# Reading a minibinder interface on TsaE

The target is the tRNA threonylcarbamoyladenosine biosynthesis protein TsaE.

Target sequence: MIDLIGEEKMLAFAGQCSSVFANAVIDGGLIFLEGDLGAGKTTFSRGLMRGFGHVGPVKSPTYTLVETYDVLTSQQEASQLTVCHFDLYRLGDPEELEFMGIRDYLESGHLCLMEWADKGLGLLPAADLVLSITDIEDGRQLTWQAGTEKGQLWCEQLNQIEV

Starting binder sequence: MTPSYQELLRAMREIYRYGLLPPAERRALSRKYAAVMQAYYADPGEAAQRMIRALLREARRIVREKKREKGIQ

Here is the predicted structure of the unmutated complex.
């Protein structure tokens, strides 16, 4: 786990996570971002996308449900990675994920970053990694739990990050 | 959600549960569904409601025609 004091620390930590998640270029990955409204999930997502070299705004796709970003990784000879950022907050029924073609996103080798994944309970596979953001007295606390072997490798690398 | 949205969900559910469309046609319908709902989430006014009703008509036509083809009356 890590305690992050202020937005700049969140952005810095998230930026370093891009190096950890870059091996998703091989066979994708699924990450759930957990936290209450305003906990910093979008700030984390912005930091991550900046770490991948994305230039431009990053905000939760609350109304569009998904936003995709084509980025280049530095670990695989600058291989191209598609990051799919989901926000399921407005999802009316979990089955809508199926009607919107969620399976195509999950099976395409993309890195899928998903806010409010509990809204899709029953239609989503186990995430490789669950990142949880909670309030603490002096800032935010990030914790991470693996759901797969890929997630376990990511956790080992995340444990080494300092900001 | 509106009555037309609930009817659209029921029709889409039938299409998916009974496997009424080949994969390519199902993906095309999914893209239409996503576009309609994205418009609705952003602005649930009359334009989005018309888009939902239009998609509902298409989905109901698919259910009727494909169930008949499969002998599901």
């Amino acid at each position: 786990m890590i305690d992050l004091i202020g937005e700049e620390k969140m952005l810095a930590f998230a930026g370093q996570c891009s190096s950890v998640f870059a091996n998703a270029v091989i066979d994708g990955g699924l990450i759930f971002l957990e936290g209450d409204l305003g906990a910093g999930k979008t700030t984390f997502s912005r930091g991550l996308m900046r770490g991948f070299g994305h230039v431009g705004p990053v905000k939760s796709p609350t109304y569009t449900l998904v936003e995709t970003y084509d980025v280049l990784t530095s670990q695989q000879e600058a291989s191209q990675l598609t990051v799919c950022h989901f926000d399921l907050y407005r999802l009316g029924d979990p089955e809508e994920l199926e009607f919107m073609g969620i399976r195509d996103y999950l099976e395409s080798g993309h890195l899928c970053l998903m806010e409010w994944a509990d809204k899709g309970l029953g239609l989503l596979p186990a995430a490789d990694l669950v990142l949880s953001i909670t309030d603490i007295e002096d800032g935010r606390q990030l914790t991470w739990q693996a759901g797969t072997e890929k997630g376990q490798l990511w956790c080992e690398q995340l444990n080494q990050i300092e900001v | 959600m509106t009555p037309s949205y609930q009817e659209l969900l029921r029709a889409m559910r039938e299409i998916y549960r009974y496997g009424l469309l080949p994969p390519a046609e199902r993906r095309a319908l999914s893209r239409k569904y996503a576009a309609v709902m994205q418009a609705y989430y952003a602005d649930p006014g009359e334009a989005a409601q018309r888009m939902i009703r239009a998609l509902l008509r298409e989905a109901r036509r698919i259910v009727r025609e494909k169930k008949r083809e499969k002998g599901i009356q």

Every structure and binding outcome here is a computed prediction, not a measurement.

## The first helix and the target's acidic stretch

Problem: Binder Y16 rests against target E98 and F99. Classify the predicted effect of Y16→F on affinity: enhancing, neutral or detrimental?

Solution: Enhancing. F16 keeps both contacts, so the ring seems sufficient, and the hydroxyl may have been costly to shield from water. This candidate becomes the reference, the design that subsequent swaps are made in and judged against.

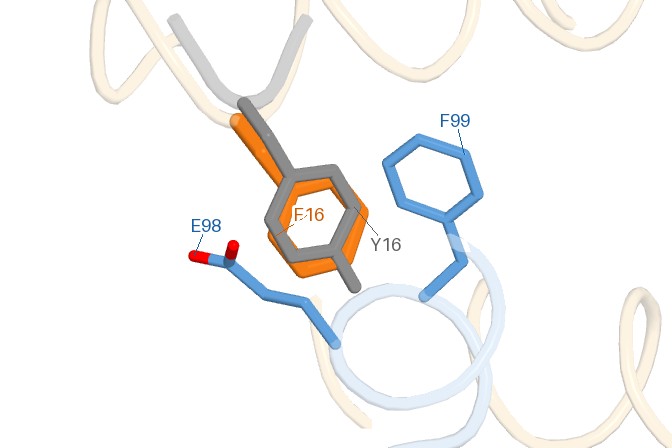
Y16→F beside target E98 and F99, with the old side chain gray, the new one orange and target residues blue. These views use one predicted model apiece and draw its polar contacts as dashes; only those that persist from model to model count as bonds in the text.

Problem: Binder R13 forms salt bridges with target D93 and E95 and touches F99. Is the R13→E candidate a stronger binder?

Solution: No, it is predicted to be far weaker, with no reliable placement on the target. A negative charge facing two acidic residues probably turns attraction into repulsion.

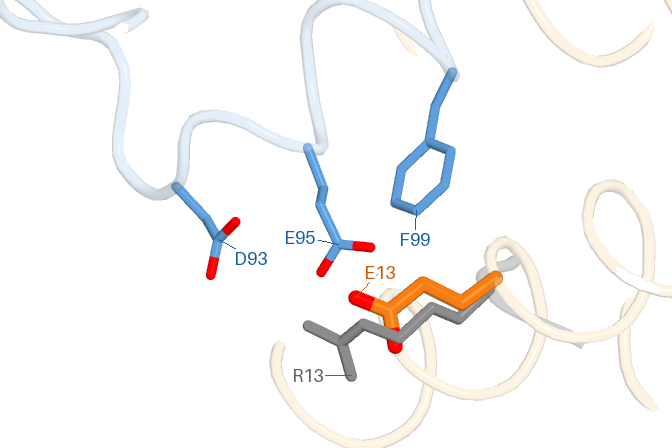
R13→E, overlaid on the reference pose, with target D93, E95 and F99.

Problem: Binder Y5 and Y33 both hydrogen-bond to target E96, and the latter also meets target F99 and M100. Binder R13 pairs with target D93 and E95. Would Y5→K + R13→A + Y33→P be a gain or a loss for binding?

Solution: A large predicted loss, leaving the binding geometry uncertain. Lost polar partners and a helix-disrupting proline are both plausible causes.

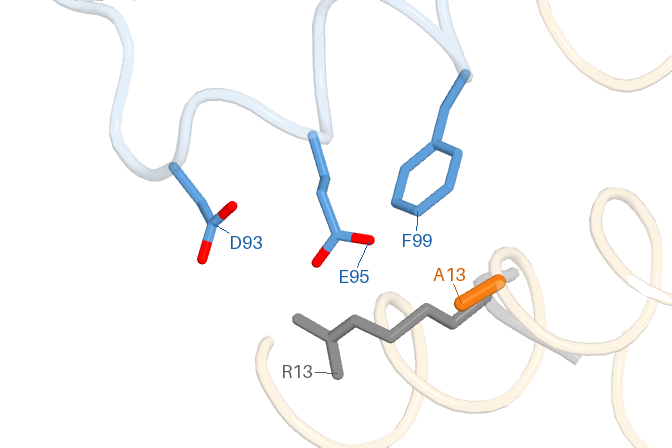
R13→A, overlaid on the reference pose, with target D93, E95 and F99.

Problem: Binder Y5 bonds to target E96, binder L9 lies against target D93, E96 and F99, and binder F16 meets target E98 and F99. Is Y5→H + L9→Y + F16→I harmful or helpful?

Solution: Very harmful, the prediction suggests, and no dependable complex emerges. Tyrosine might crowd the leucine's space while the smaller replacements fall short of their partners, but the effects cannot be separated.

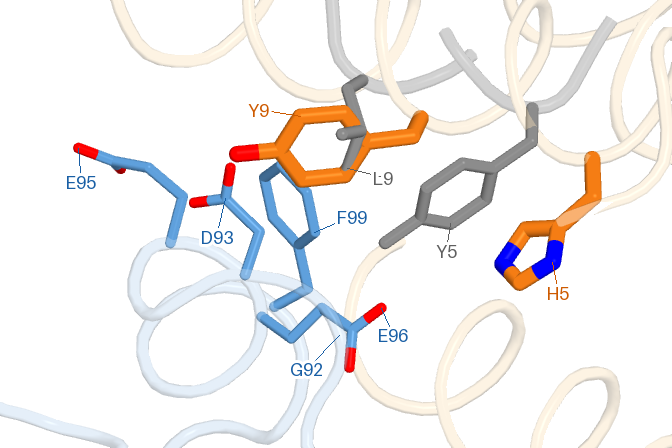
L9→Y + Y5→H near target G92, D93, E95, E96 and F99.

Problem: Besides pairing with target D93 and E95, binder R13 leans on target F99. Is R13→M expected to increase affinity?

Solution: No; a large decrease is expected, and the binder cannot be placed with confidence. Methionine is long and flexible but uncharged, which suggests that arginine's charged tip is what matters.

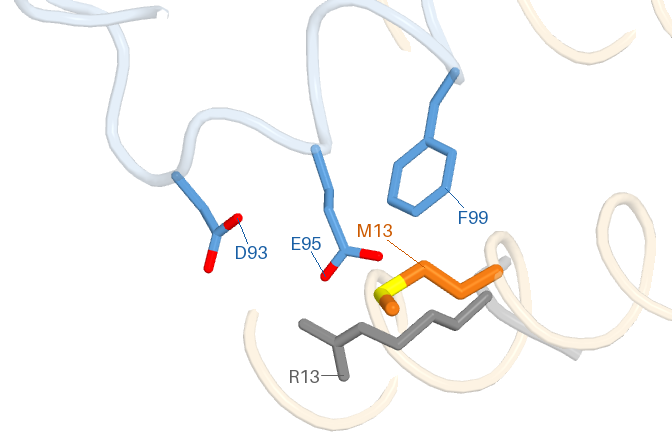
R13→M, overlaid on the reference pose, with target D93, E95 and F99.

Problem: Binder S30 hydrogen-bonds to the target's F99 backbone and touches its M100, while binder R13 and F16 together cover target D93, E95, E98 and F99. Suppose someone swaps in R13→L + F16→V + S30→G. Is that an upgrade?

Solution: No, a steep predicted downgrade, without a trustworthy arrangement to inspect. Judging by the single swaps, losing the arginine could be enough. The reference still carries only Y16→F.

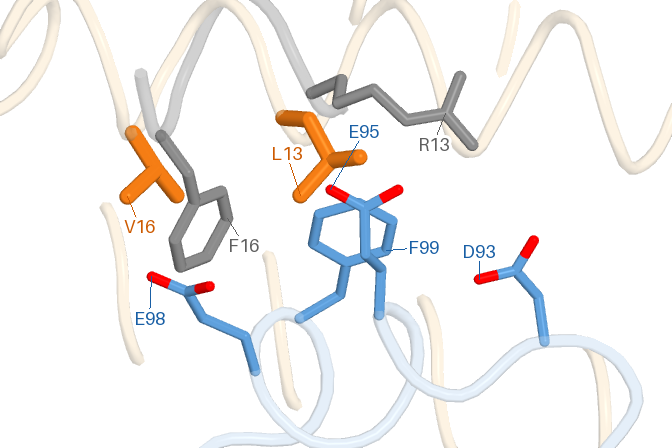
R13→L + F16→V, overlaid on the reference pose, with target D93, E95, E98 and F99.

## Around target F99, and the binder's third helix

Problem: Binder S30 bonds to the target's F99 backbone, binder Y33 engages target E96, F99 and M100, and binder A34 touches that same methionine. Classify S30→G + Y33→H + A34→S: enhancing, neutral or detrimental?

Solution: Strongly detrimental, as modelled. Binder H33 retains only target F99, binder G30 and S34 hardly reach the target, and binder Y41 loses target L65. Together the swaps probably leave the hydrophobic patch poorly covered, besides removing hydrogen bonds.

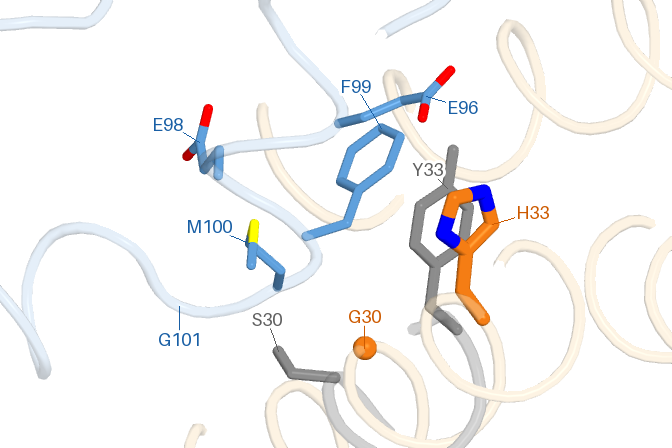
Y33→H + S30→G with target E96, E98, F99, M100 and G101.

Problem: Binder S30 sits against target M100 and bonds to the neighbouring F99 backbone. Is the S30→Q candidate a stronger binder?

Solution: Yes, stronger by prediction. Q30 bonds to the target's E98 backbone and lies against its F99 and G101. The longer reach apparently outweighs a hydrogen bond lost between binder Y41 and target E96. The reference now includes Q30.

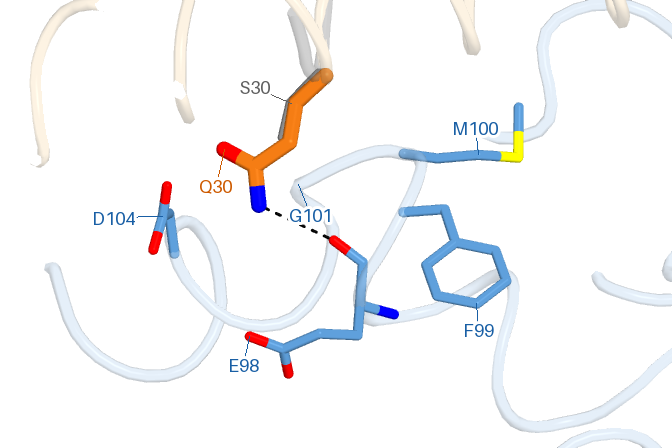
S30→Q with target E98, F99, M100, G101 and D104.

Problem: Binder Y5 and Y33 bond to target E96, and binder R13 bridges target D93 and E95. Would Y5→W + R13→A + Y33→W be a gain or a loss?

Solution: A large computed loss. Binder W5 and A13 only graze the target, while W33 still covers target E96, F99 and M100 without the hydrogen bond. Contacts shift elsewhere too, but the missing arginine is a likely contributor, so neither tryptophan can be judged alone.

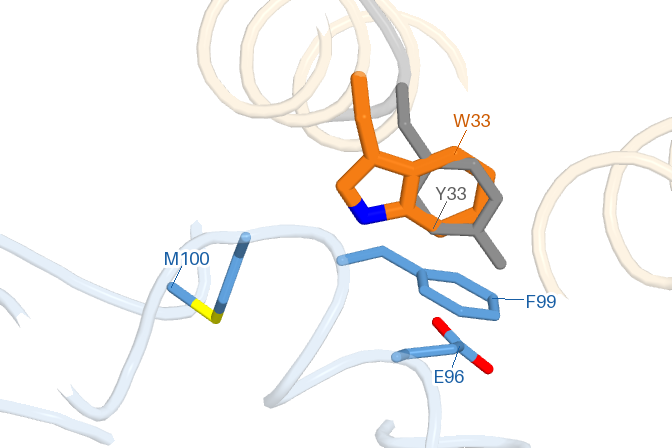
Y33→W against target E96, F99 and M100.

Problem: Binder Q30 bonds to the target's E98 backbone, binder Y33 bonds to target E96, and binder L56, on the third helix, has no lasting target contact. Is Q30→H + Y33→F + L56→I harmful or helpful?

Solution: Neither, the prediction suggests, so the reference stays. H30 bonds to the backbone of target F99 and G101, F33 keeps the ring's packing, and I56 remains uninvolved. New contacts, including a salt bridge from binder R26 to target D104, may offset losses such as binder R13's bridge to target D93.

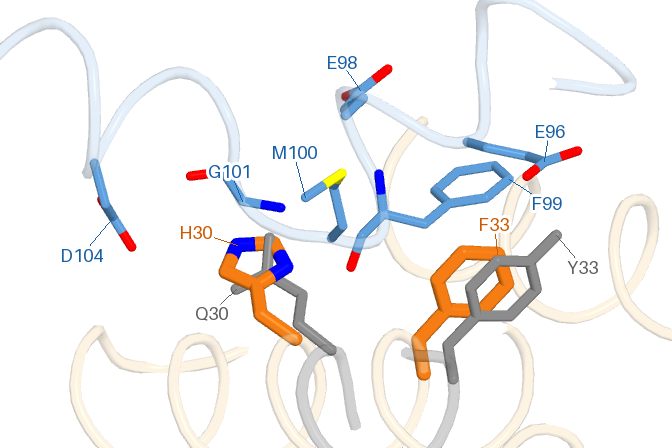
Q30→H + Y33→F with target E96, E98, F99, M100, G101 and D104.

Problem: Binder Q49, also on the third helix, has no consistent target partner. Is Q49→M expected to increase affinity?

Solution: No; little change is expected. Methionine finds no partner either, which probably explains the result, and it is not kept.

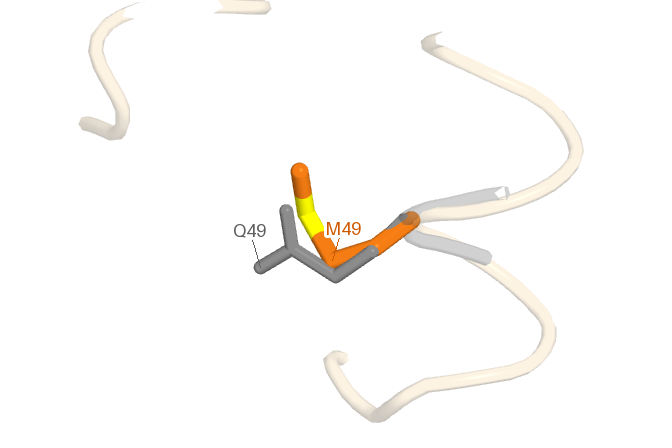
Q49→M, with no target residue near enough to draw.

## The second helix and the target's loops

Problem: Binder F16 meets target E98 and F99, binder R27 has no steady partner, and binder Y41 rests on target Y63, L65 and R90. Suppose someone swaps in F16→W + R27→K + Y41→W. Is that an upgrade?

Solution: Yes, a predicted upgrade, and all three swaps enter the reference. W16 keeps the same neighbours, and K27 forms a salt bridge with target D104. W41 adds target L91 and M100 and a hydrogen bond to the R90 backbone, while binder M1 now touches target G92. The broader ring at 41 plausibly fits better between the loops, though its share is not isolated.

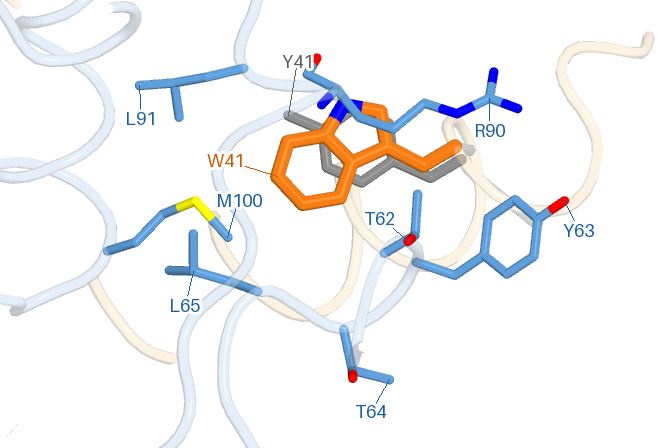
Y41→W among target T62, Y63, T64, L65, R90, L91 and M100.

Problem: Binder W41 spans target Y63, L65, R90, L91 and M100. Classify W41→R: enhancing, neutral or detrimental?

Solution: Strongly detrimental to predicted affinity. R41 bonds to the target's Y63 backbone instead of R90's and gives up target L91 and M100. Binder Y33 also loses that methionine. A thin, charged chain seems a poor substitute for a broad ring in this largely hydrophobic site beside target R90.

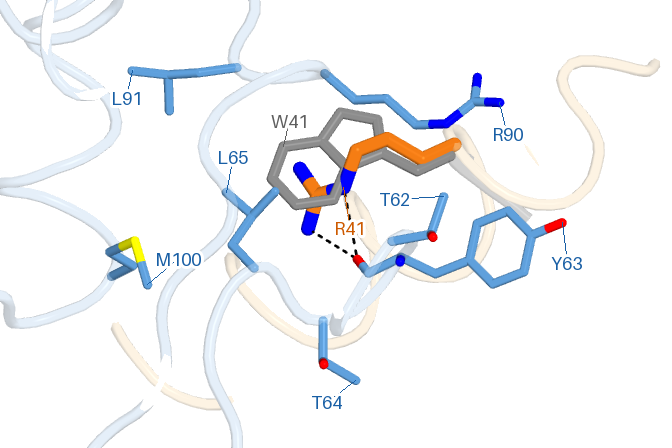
W41→R among target T62, Y63, T64, L65, R90, L91 and M100.

Problem: Binder W16 covers target E98 and F99, binder W41 sits between the target's Y63 and R90 loops, and binder L56 lies outside the interface. Is the W16→Y + W41→Y + L56→I candidate a stronger binder?

Solution: No, it is modelled as far weaker. Y16 keeps its neighbours and I56 gains none. Y41 hydrogen-bonds to target E96 and the R90 and G92 backbone, but loses target Y63, L65, L91 and M100. Extra hydrogen bonds may not repay lost packing, and the restored hydroxyl at 16 may also hurt.

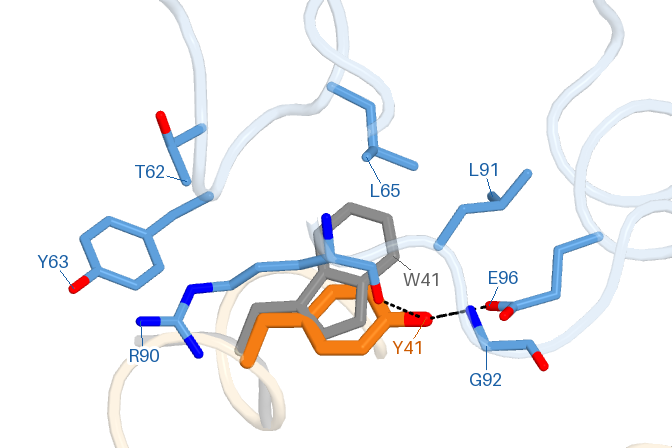
W41→Y with target T62, Y63, L65, R90, L91, G92 and E96.

Problem: Binder A42 only brushes target Y63. Would A42→F be a gain or a loss?

Solution: Neither one, by prediction, so alanine stays. F42 does settle against target Y63, but a contact at the rim may be too exposed to add much.

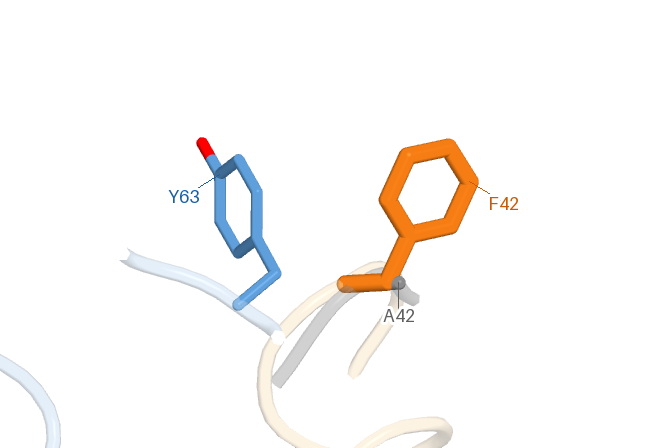
A42→F beside target Y63.

Problem: Binder L9 touches target D93, E96 and F99, while binder Q30 and Q38 bond to the backbone of target E98 and T64, respectively. Is L9→V + Q30→H + Q38→L harmful or helpful?

Solution: Apparently neither in the prediction, and the reference is unchanged. V9 scarcely reaches its neighbours, and L38 touches target T64 without the bond. H30 keeps its backbone bond and adds target M100 and G101, while binder M37 gains target E96 and M100. Gains and losses may cancel.

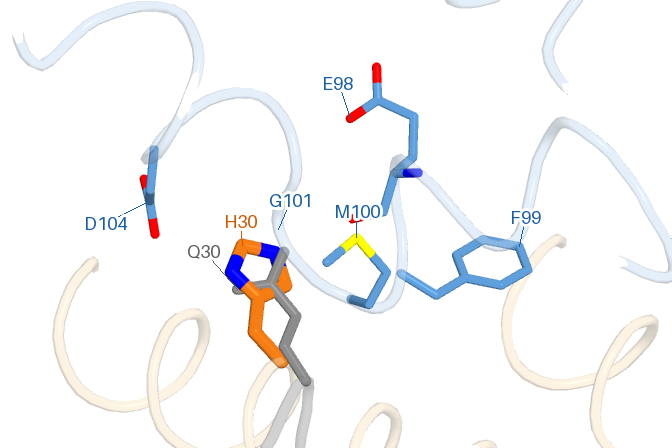
Q30→H with target E98, F99, M100, G101 and D104.

Problem: Binder Q30 bonds to the target's E98 backbone and lies along its F99. Is Q30→A expected to increase affinity?

Solution: No; a decrease is expected. Alanine only skims target F99 and cannot make the side-chain hydrogen bond, suggesting that this position benefits from both reach and a polar tip.

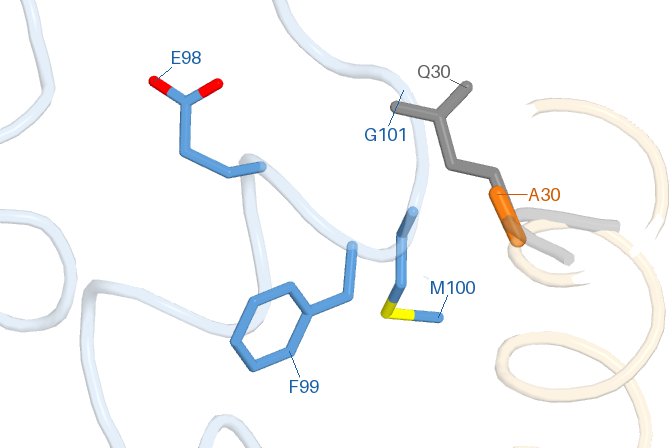
Q30→A with target E98, F99, M100 and G101.

## The whole interface

The best design carries Y16→W + R27→K + S30→Q + Y41→W. It is predicted to bind far better than the start, with a confidently modelled interface.

Final sequence: MTPSYQELLRAMREIWRYGLLPPAERKALQRKYAAVMQAYWADPGEAAQRMIRALLREARRIVREKKREKGIQ

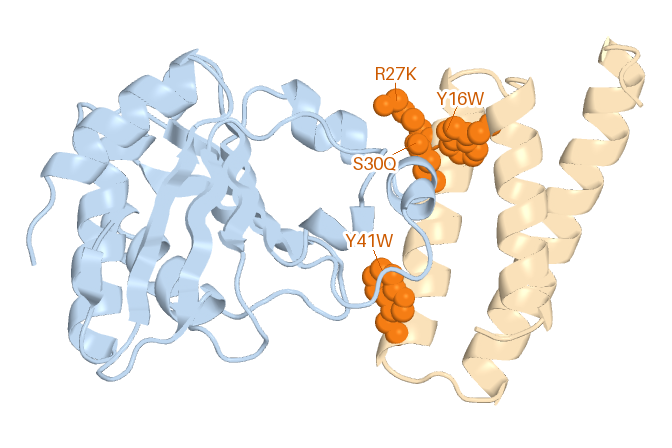
The final complex, with the target pale blue, the binder pale orange and side chains that differ from the start as orange spheres.

The predictions favor arginine at binder position 13, facing target D93 and E95, and tryptophan at binder position 41, between the target's loops. Around target F99, they favor binder F16 or W16, an aromatic ring at 33, and a side chain at 30 that reaches and hydrogen-bonds to the target's backbone: glutamine, or perhaps histidine. Binder Y5 and K27 supply partners for target E96 and D104, although neither is tested alone.

They argue against removing or reversing the charge at binder position 13, putting arginine at 41, or shrinking the side chains at 30 and 33 together. Extra bulk at 42 and methionine at 49 bring no predicted benefit.